# Designing a minibinder for thioredoxin-like protein CXXS1

The target is thioredoxin-like protein CXXS1 from Magnoliopsida.

Target sequence: MARVVKIDSAESWNFYVSQAKNQNCPIVAHFTALWCIPSVFMNSFFEELAFNYKDALFLIVDVDEVKEVASQLEVKAMPTFLFLKDGNAMDKLVGANPDEIKKRVDGFVQSSRVVHIA

Starting binder: SLLERFDGQPDFLDKSIDGFIIYLIKKRPELAKISKSELRKRTKVIIKPYIDENGKEKIDVILDAEGIKLRLTFYEDGAWVLHLQ

Modelled complex:
Amino acid sequence: MARVVKIDSAESWNFYVSQAKNQNCPIVAHFTALWCIPSVFMNSFFEELAFNYKDALFLIVDVDEVKEVASQLEVKAMPTFLFLKDGNAMDKLVGANPDEIKKRVDGFVQSSRVVHIA
Amino acid sequence: SLLERFDGQPDFLDKSIDGFIIYLIKKRPELAKISKSELRKRTKVIIKPYIDENGKEKIDVILDAEGIKLRLTFYEDGAWVLHLQ
């Protein structure tokens, strides 16, 4: 759970979204491409987020490899960060701004935690 | 200023041109037979500072070669966005 999972197909996307839904695990997905330098520069920062927020599943999605997913989710600019809970896109952030991304991830993971009440 | 912050990122622009060459070849695979150096020479870089309808300063960077364009935008908060066509 501490690592970024690379999504290489629509089938892989569906598998991890379904798995996270079954486990009540929030997803943060980073849509990128090799030719999109703003997105590529965010990769190491995204891995740092995954290391620090172990209660969420972090996915990296190459738009050239999974065009159907990017199209269906209306990814029209990069970098795009999608925040999913229970298979639903709850929030979308566009732009390579590390401080804003971290703030949004923290708020999303905090609000999505399963709290066991005695 | 926004322009001063933009001018402080020459390495980012240089690497963005390298990324654009990857994009060119993805869009038109026959361009792979042309050297990277030659494709860089063919690439126009158009820099357009402007103020949007909300009064926010922005800088568009348009990379243009072989009838293909990519547009990136640099925002007041320091964010970069690349727009899909």

Every structure and outcome here comes from a computer prediction, not a laboratory measurement.

## The binder's second helix and its sheet

In the binder's second helix, Y23 and K26 touch target W35, and K26 forms a salt bridge with target D64. In its fourth strand, W80 meets target P38 and L82 meets target W35 and C36, both also making backbone hydrogen bonds. What does Y23I/K26W/W80L/L82Y do?

Prediction: The modelled interaction gets much weaker, and no reliable binding pose emerges. Removing the salt bridge may contribute, but the four edits cannot be separated.

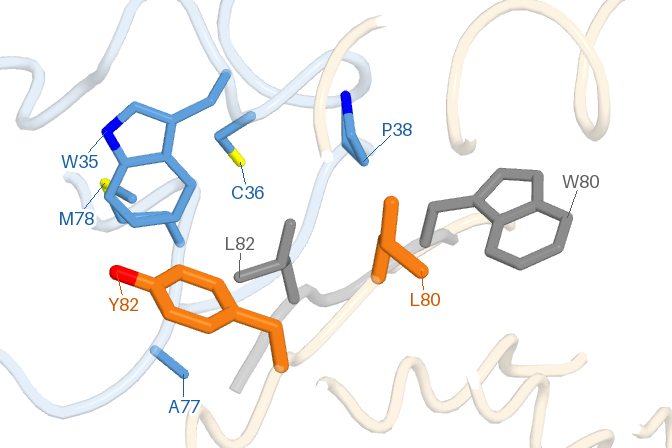
L82Y and W80L laid onto the earlier pose near target W35, C36 and P38, with old side chains gray, new ones orange and target residues blue. Each close-up shows one of several predicted models, with close polar atoms joined by dashes; the text goes by what most predictions agree on, which may be fewer bonds.

Binder G19 grazes target W35 and I37, L72 rests on target P38, D77 hydrogen-bonds to target N97, and H83 skims target K76 and A77. How does G19F/L72A/D77Q/H83Y fare?

Prediction: It scores far below the starting design, with no settled placement. A ring replacing glycine could crowd the interface, though any of these edits might be responsible.

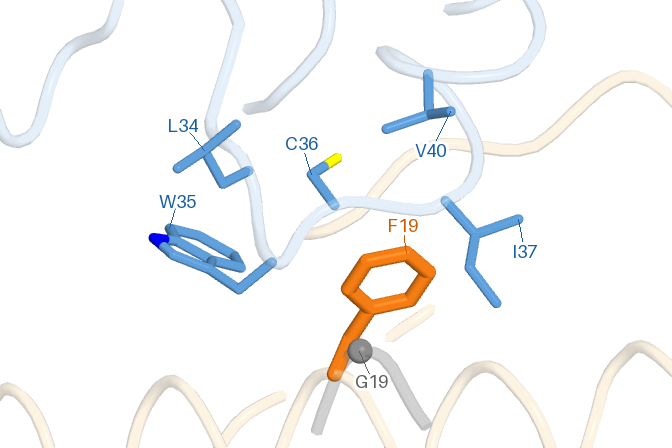
G19F beside target W35, I37 and V40.

## The ends of the fourth strand

Just past the strand, binder L84 lies against target W35, V75, K76 and M78, and its backbone hydrogen-bonds to K76. What follows from L84D?

Prediction: This edit is expected to hurt badly. The pose becomes uncertain, probably because burying a carboxylate among largely nonpolar groups strips away its water without compensation.

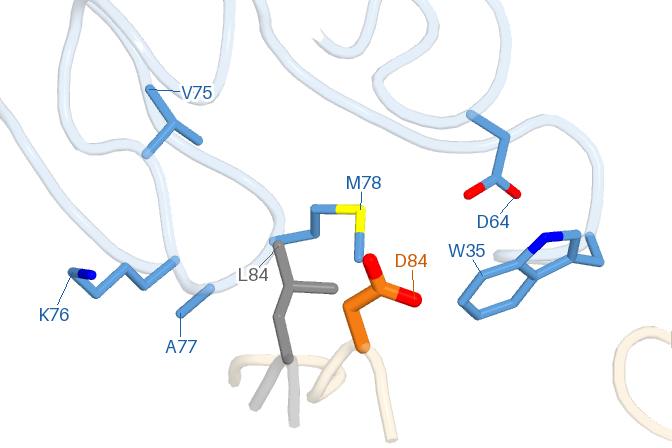
L84D among target W35, V75, K76 and M78.

At the strand's other end, binder A79 touches target G95. What about adding a hydroxyl with A79S?

Prediction: The candidate scores below the current lead, still the starting design. Serine meets target A96 and N97 instead, while binder K26 loses contact with target W35. The polar group may nudge the binder out of position.

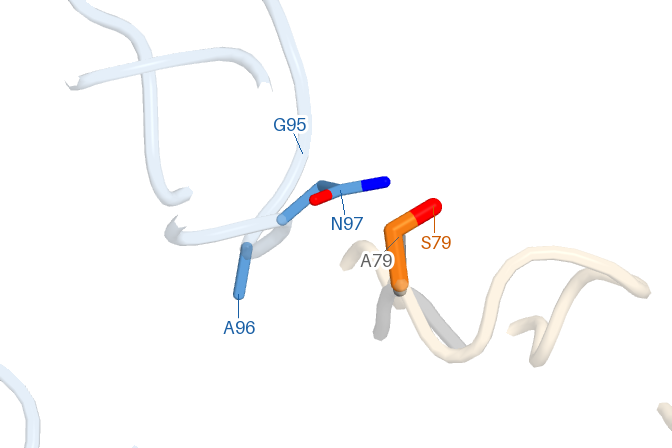
A79S near target G95, A96 and N97.

## The binder's helices

Binder I22, in the second helix, sits against target W35. How does I22K change things?

Prediction: The modelled interaction weakens sharply, leaving no dependable pose. Isoleucine's branched hydrocarbon likely covers the tryptophan ring better than a flexible, charged lysine can.

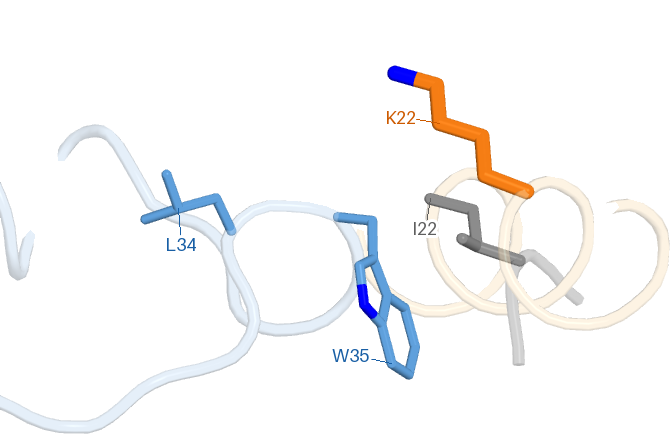
I22K beside target L34 and W35.

Binder S37, in the fourth helix, has no consistent contact with the target. What should we expect from S37E?

Prediction: It is expected to hurt. Glutamate finds no regular partner on the target either, so the contacts do not explain the result.

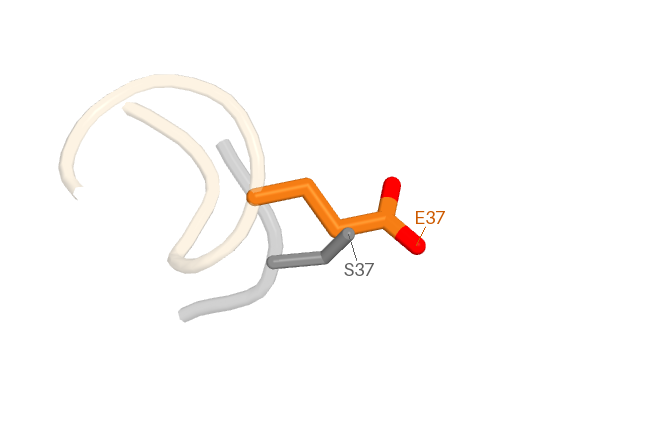
S37E, with no target residue near enough to show.

Back in the second helix, binder Y23 leans on target W35. What happens when Y23W enlarges its ring?

Prediction: This candidate scores far below the current lead and cannot be placed reliably. Being aromatic seems insufficient, and tryptophan may be too bulky here.

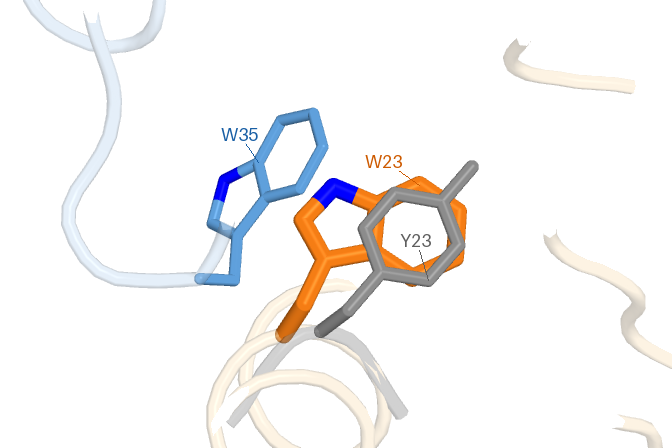
Y23W laid onto the earlier pose beside target W35.

And if Y23L swaps that same tyrosine, against target W35, for an aliphatic side chain?

Prediction: The modelled interaction gets weaker. Leucine still reaches W35, but binder F12, K26 and A79 lose target I37, W35 and G95, respectively. Binder A79 gains target N97, and binder W80 gains target S39 and P79. Together, the two single edits suggest that tyrosine's size and shape help seat the helix.

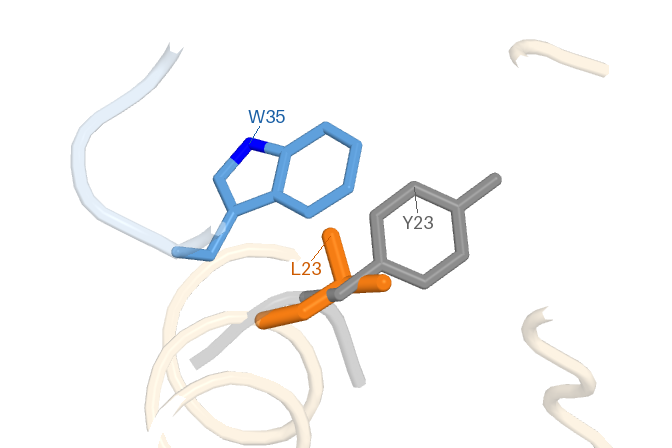
Y23L next to target W35.

## The surface around target W35 and P38

Binder F12 covers target I37, P38 and F41. Binder I22, L70 and L82 surround target W35, with L82 also touching target C36 and bonding to the backbone of target M78. Where does F12Y/I22H/L70A/L82I land?

Prediction: It scores far below the current lead, without a trustworthy pose. Disturbing three neighbours of W35 at once may loosen the packing, but no single cause is isolated.

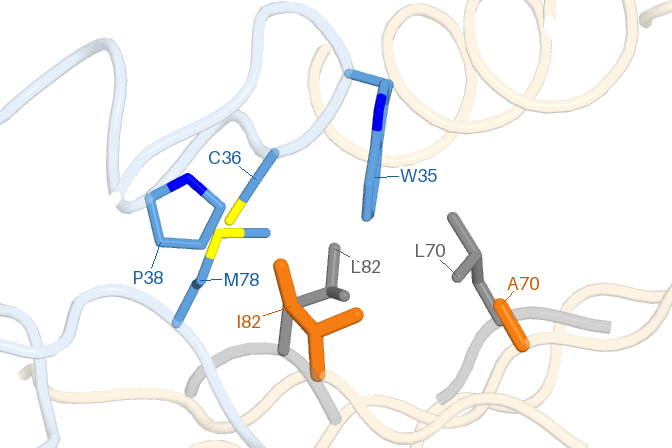
L82I and L70A laid onto the earlier pose near target W35, C36 and M78.

Take binder F12 on that same nonpolar patch, G19 just reaching target W35 and I37, I22 on target W35, and A79 on target G95. What comes of F12L/G19D/I22T/A79L?

Prediction: The combination is expected to hurt greatly, and its placement is unresolved. Added charge and polarity facing a nonpolar surface is one plausible cause among several.

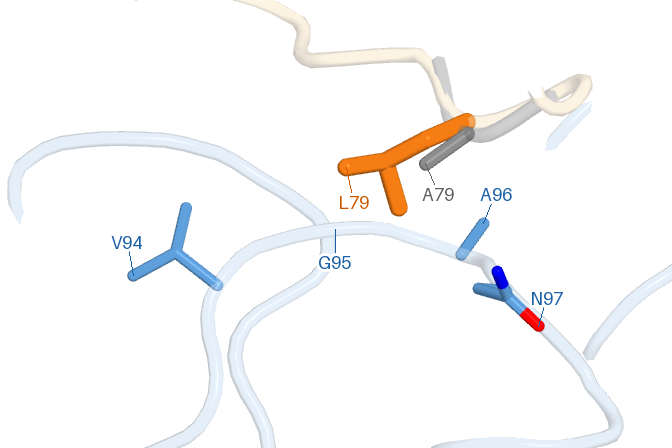
A79L near target V94, G95, A96 and N97.

Binder L70 contacts target W35 from the third strand. What does a neutral, polar side chain do there, in L70Q?

Prediction: The modelled interaction gets stronger, and this candidate becomes the current lead. Glutamine only brushes W35, while binder A79 gains contact with target A96. The position may be exposed enough to suit an amide, though the contacts offer no clear explanation.

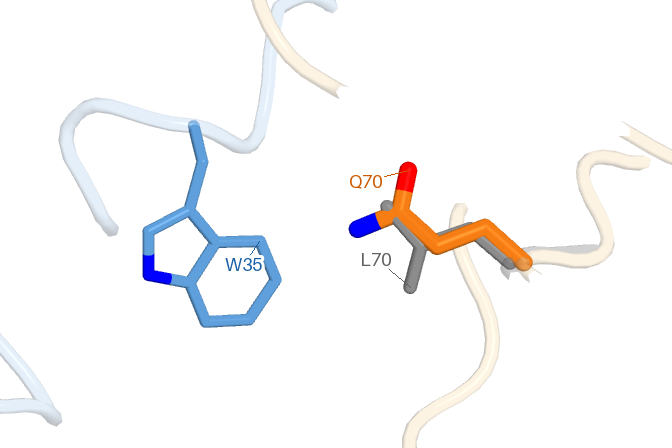
L70Q beside target W35.

With Q70 carried forward, binder S16 lightly touches target I37, L72 meets target P38, L82 meets target W35 and C36, and L84 meets target W35, V75 and K76. What is the effect of S16L/L72Y/L82Y/L84F?

Prediction: It scores above the current lead and replaces it, so all four edits are kept. L16 and Y72 both press on target P38, and Y82 adds packing against target M78. F84 leaves W35 and spans target V63, V75, K76, A77 and M78. The backbone bonds from binder positions 82 and 84 persist. Binder Q70 settles against target W35, while binder A79 loses target A96. Larger side chains probably fill the surface better, but this comparison cannot divide the credit.

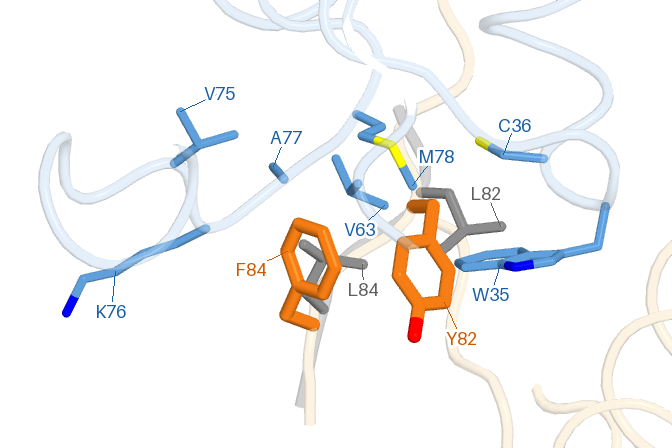
L84F and L82Y among target W35, C36, V63, V75 and M78.

Binder G19 still makes only glancing contact with target W35 and I37. What if G19L gives it a side chain?

Prediction: The edit is expected to hurt severely, and no convincing pose remains. The helix probably passes too close to the target to fit leucine, which would also agree with the combinations containing G19F and G19D.

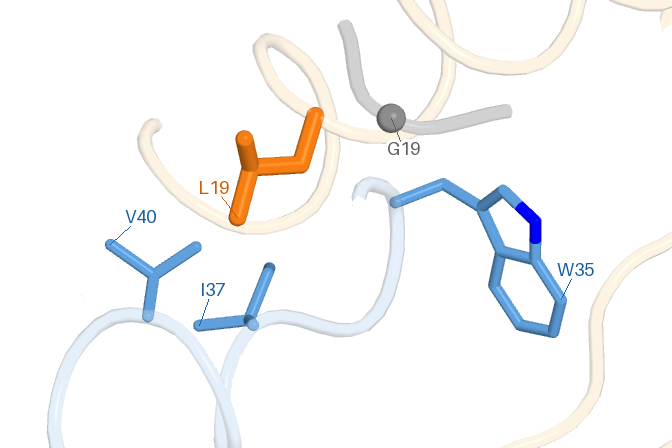
G19L near target W35, I37 and V40.

## The sheet and its terminal loop

Binder F84 rests against target V63 and the stretch from V75 to M78. What happens when F84L restores the original residue?

Prediction: The modelled interaction gets much weaker. Leucine keeps that stretch and the backbone bond but misses V63. Binder F12 loses target I37 and F41, although binder W80 gains a backbone bond to target A96. Phenylalanine therefore matters in this setting, perhaps because its longer reach steadies the whole binder.

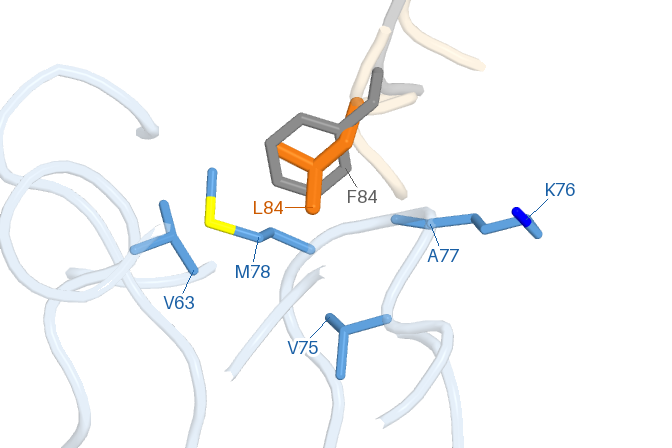
F84L among target V63, V75, K76, A77 and M78.

Binder Q70 now lies against target W35. How does Q70R compare?

Prediction: It scores far below the current lead, with its position on the target in doubt. Since glutamine is accepted, arginine's charge or length is a likelier problem than polarity alone.

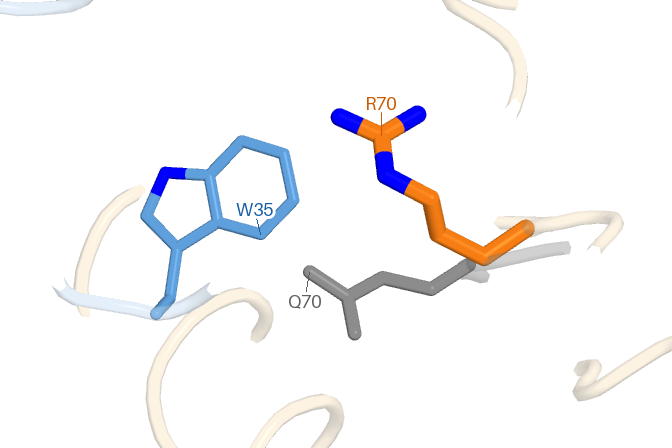
Q70R next to target W35.

Binder Y23, W80 and V81 touch target W35, P38 and V94, respectively, while binder Y82 covers target W35, C36 and M78. What does Y23M/W80F/V81W/Y82T bring?

Prediction: The modelled interaction is far weaker, and no credible pose appears. Losing both tyrosine rings around W35 could explain this, but the other edits may also contribute.

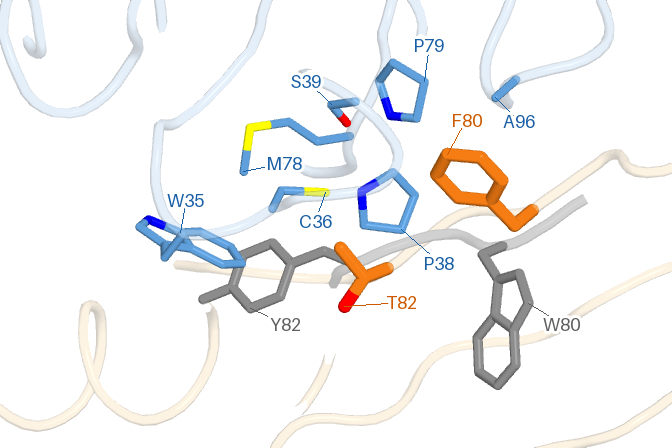
Y82T and W80F near target W35, C36, P38 and M78.

## The whole interface

The best design carries S16L/L70Q/L72Y/L82Y/L84F. It scores far above the start, and its interface is predicted with confidence.

Final binder: SLLERFDGQPDFLDKLIDGFIIYLIKKRPELAKISKSELRKRTKVIIKPYIDENGKEKIDVILDAEGIKQRYTFYEDGAWVYHFQ

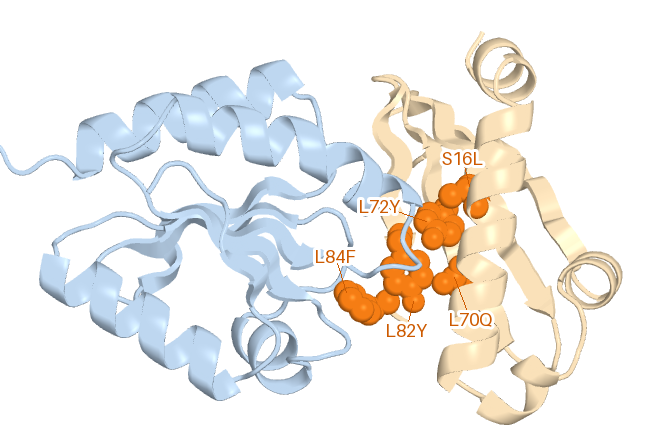
The final complex, with the target pale blue, the binder pale orange and side chains that differ from the start as orange spheres.

The predictions favor a binder that surrounds target W35 with hydrophobic I22, tyrosines at 23 and 82, and neutral Q70, while K26 pairs with target D64. Target I37, P38 and F41 take mostly nonpolar or aromatic cover from binder F12, K15, L16, Y72 and W80, though none of these is tested alone. Binder positions 82 and 84 supply backbone hydrogen bonds to target M78 and K76, and phenylalanine at 84 extends to target V63.

They also favor keeping glycine at binder position 19, alanine at 79 and serine at 37. They argue against charged side chains at 22, 70 and 84, against resizing Y23, and against shrinking F84 back to leucine.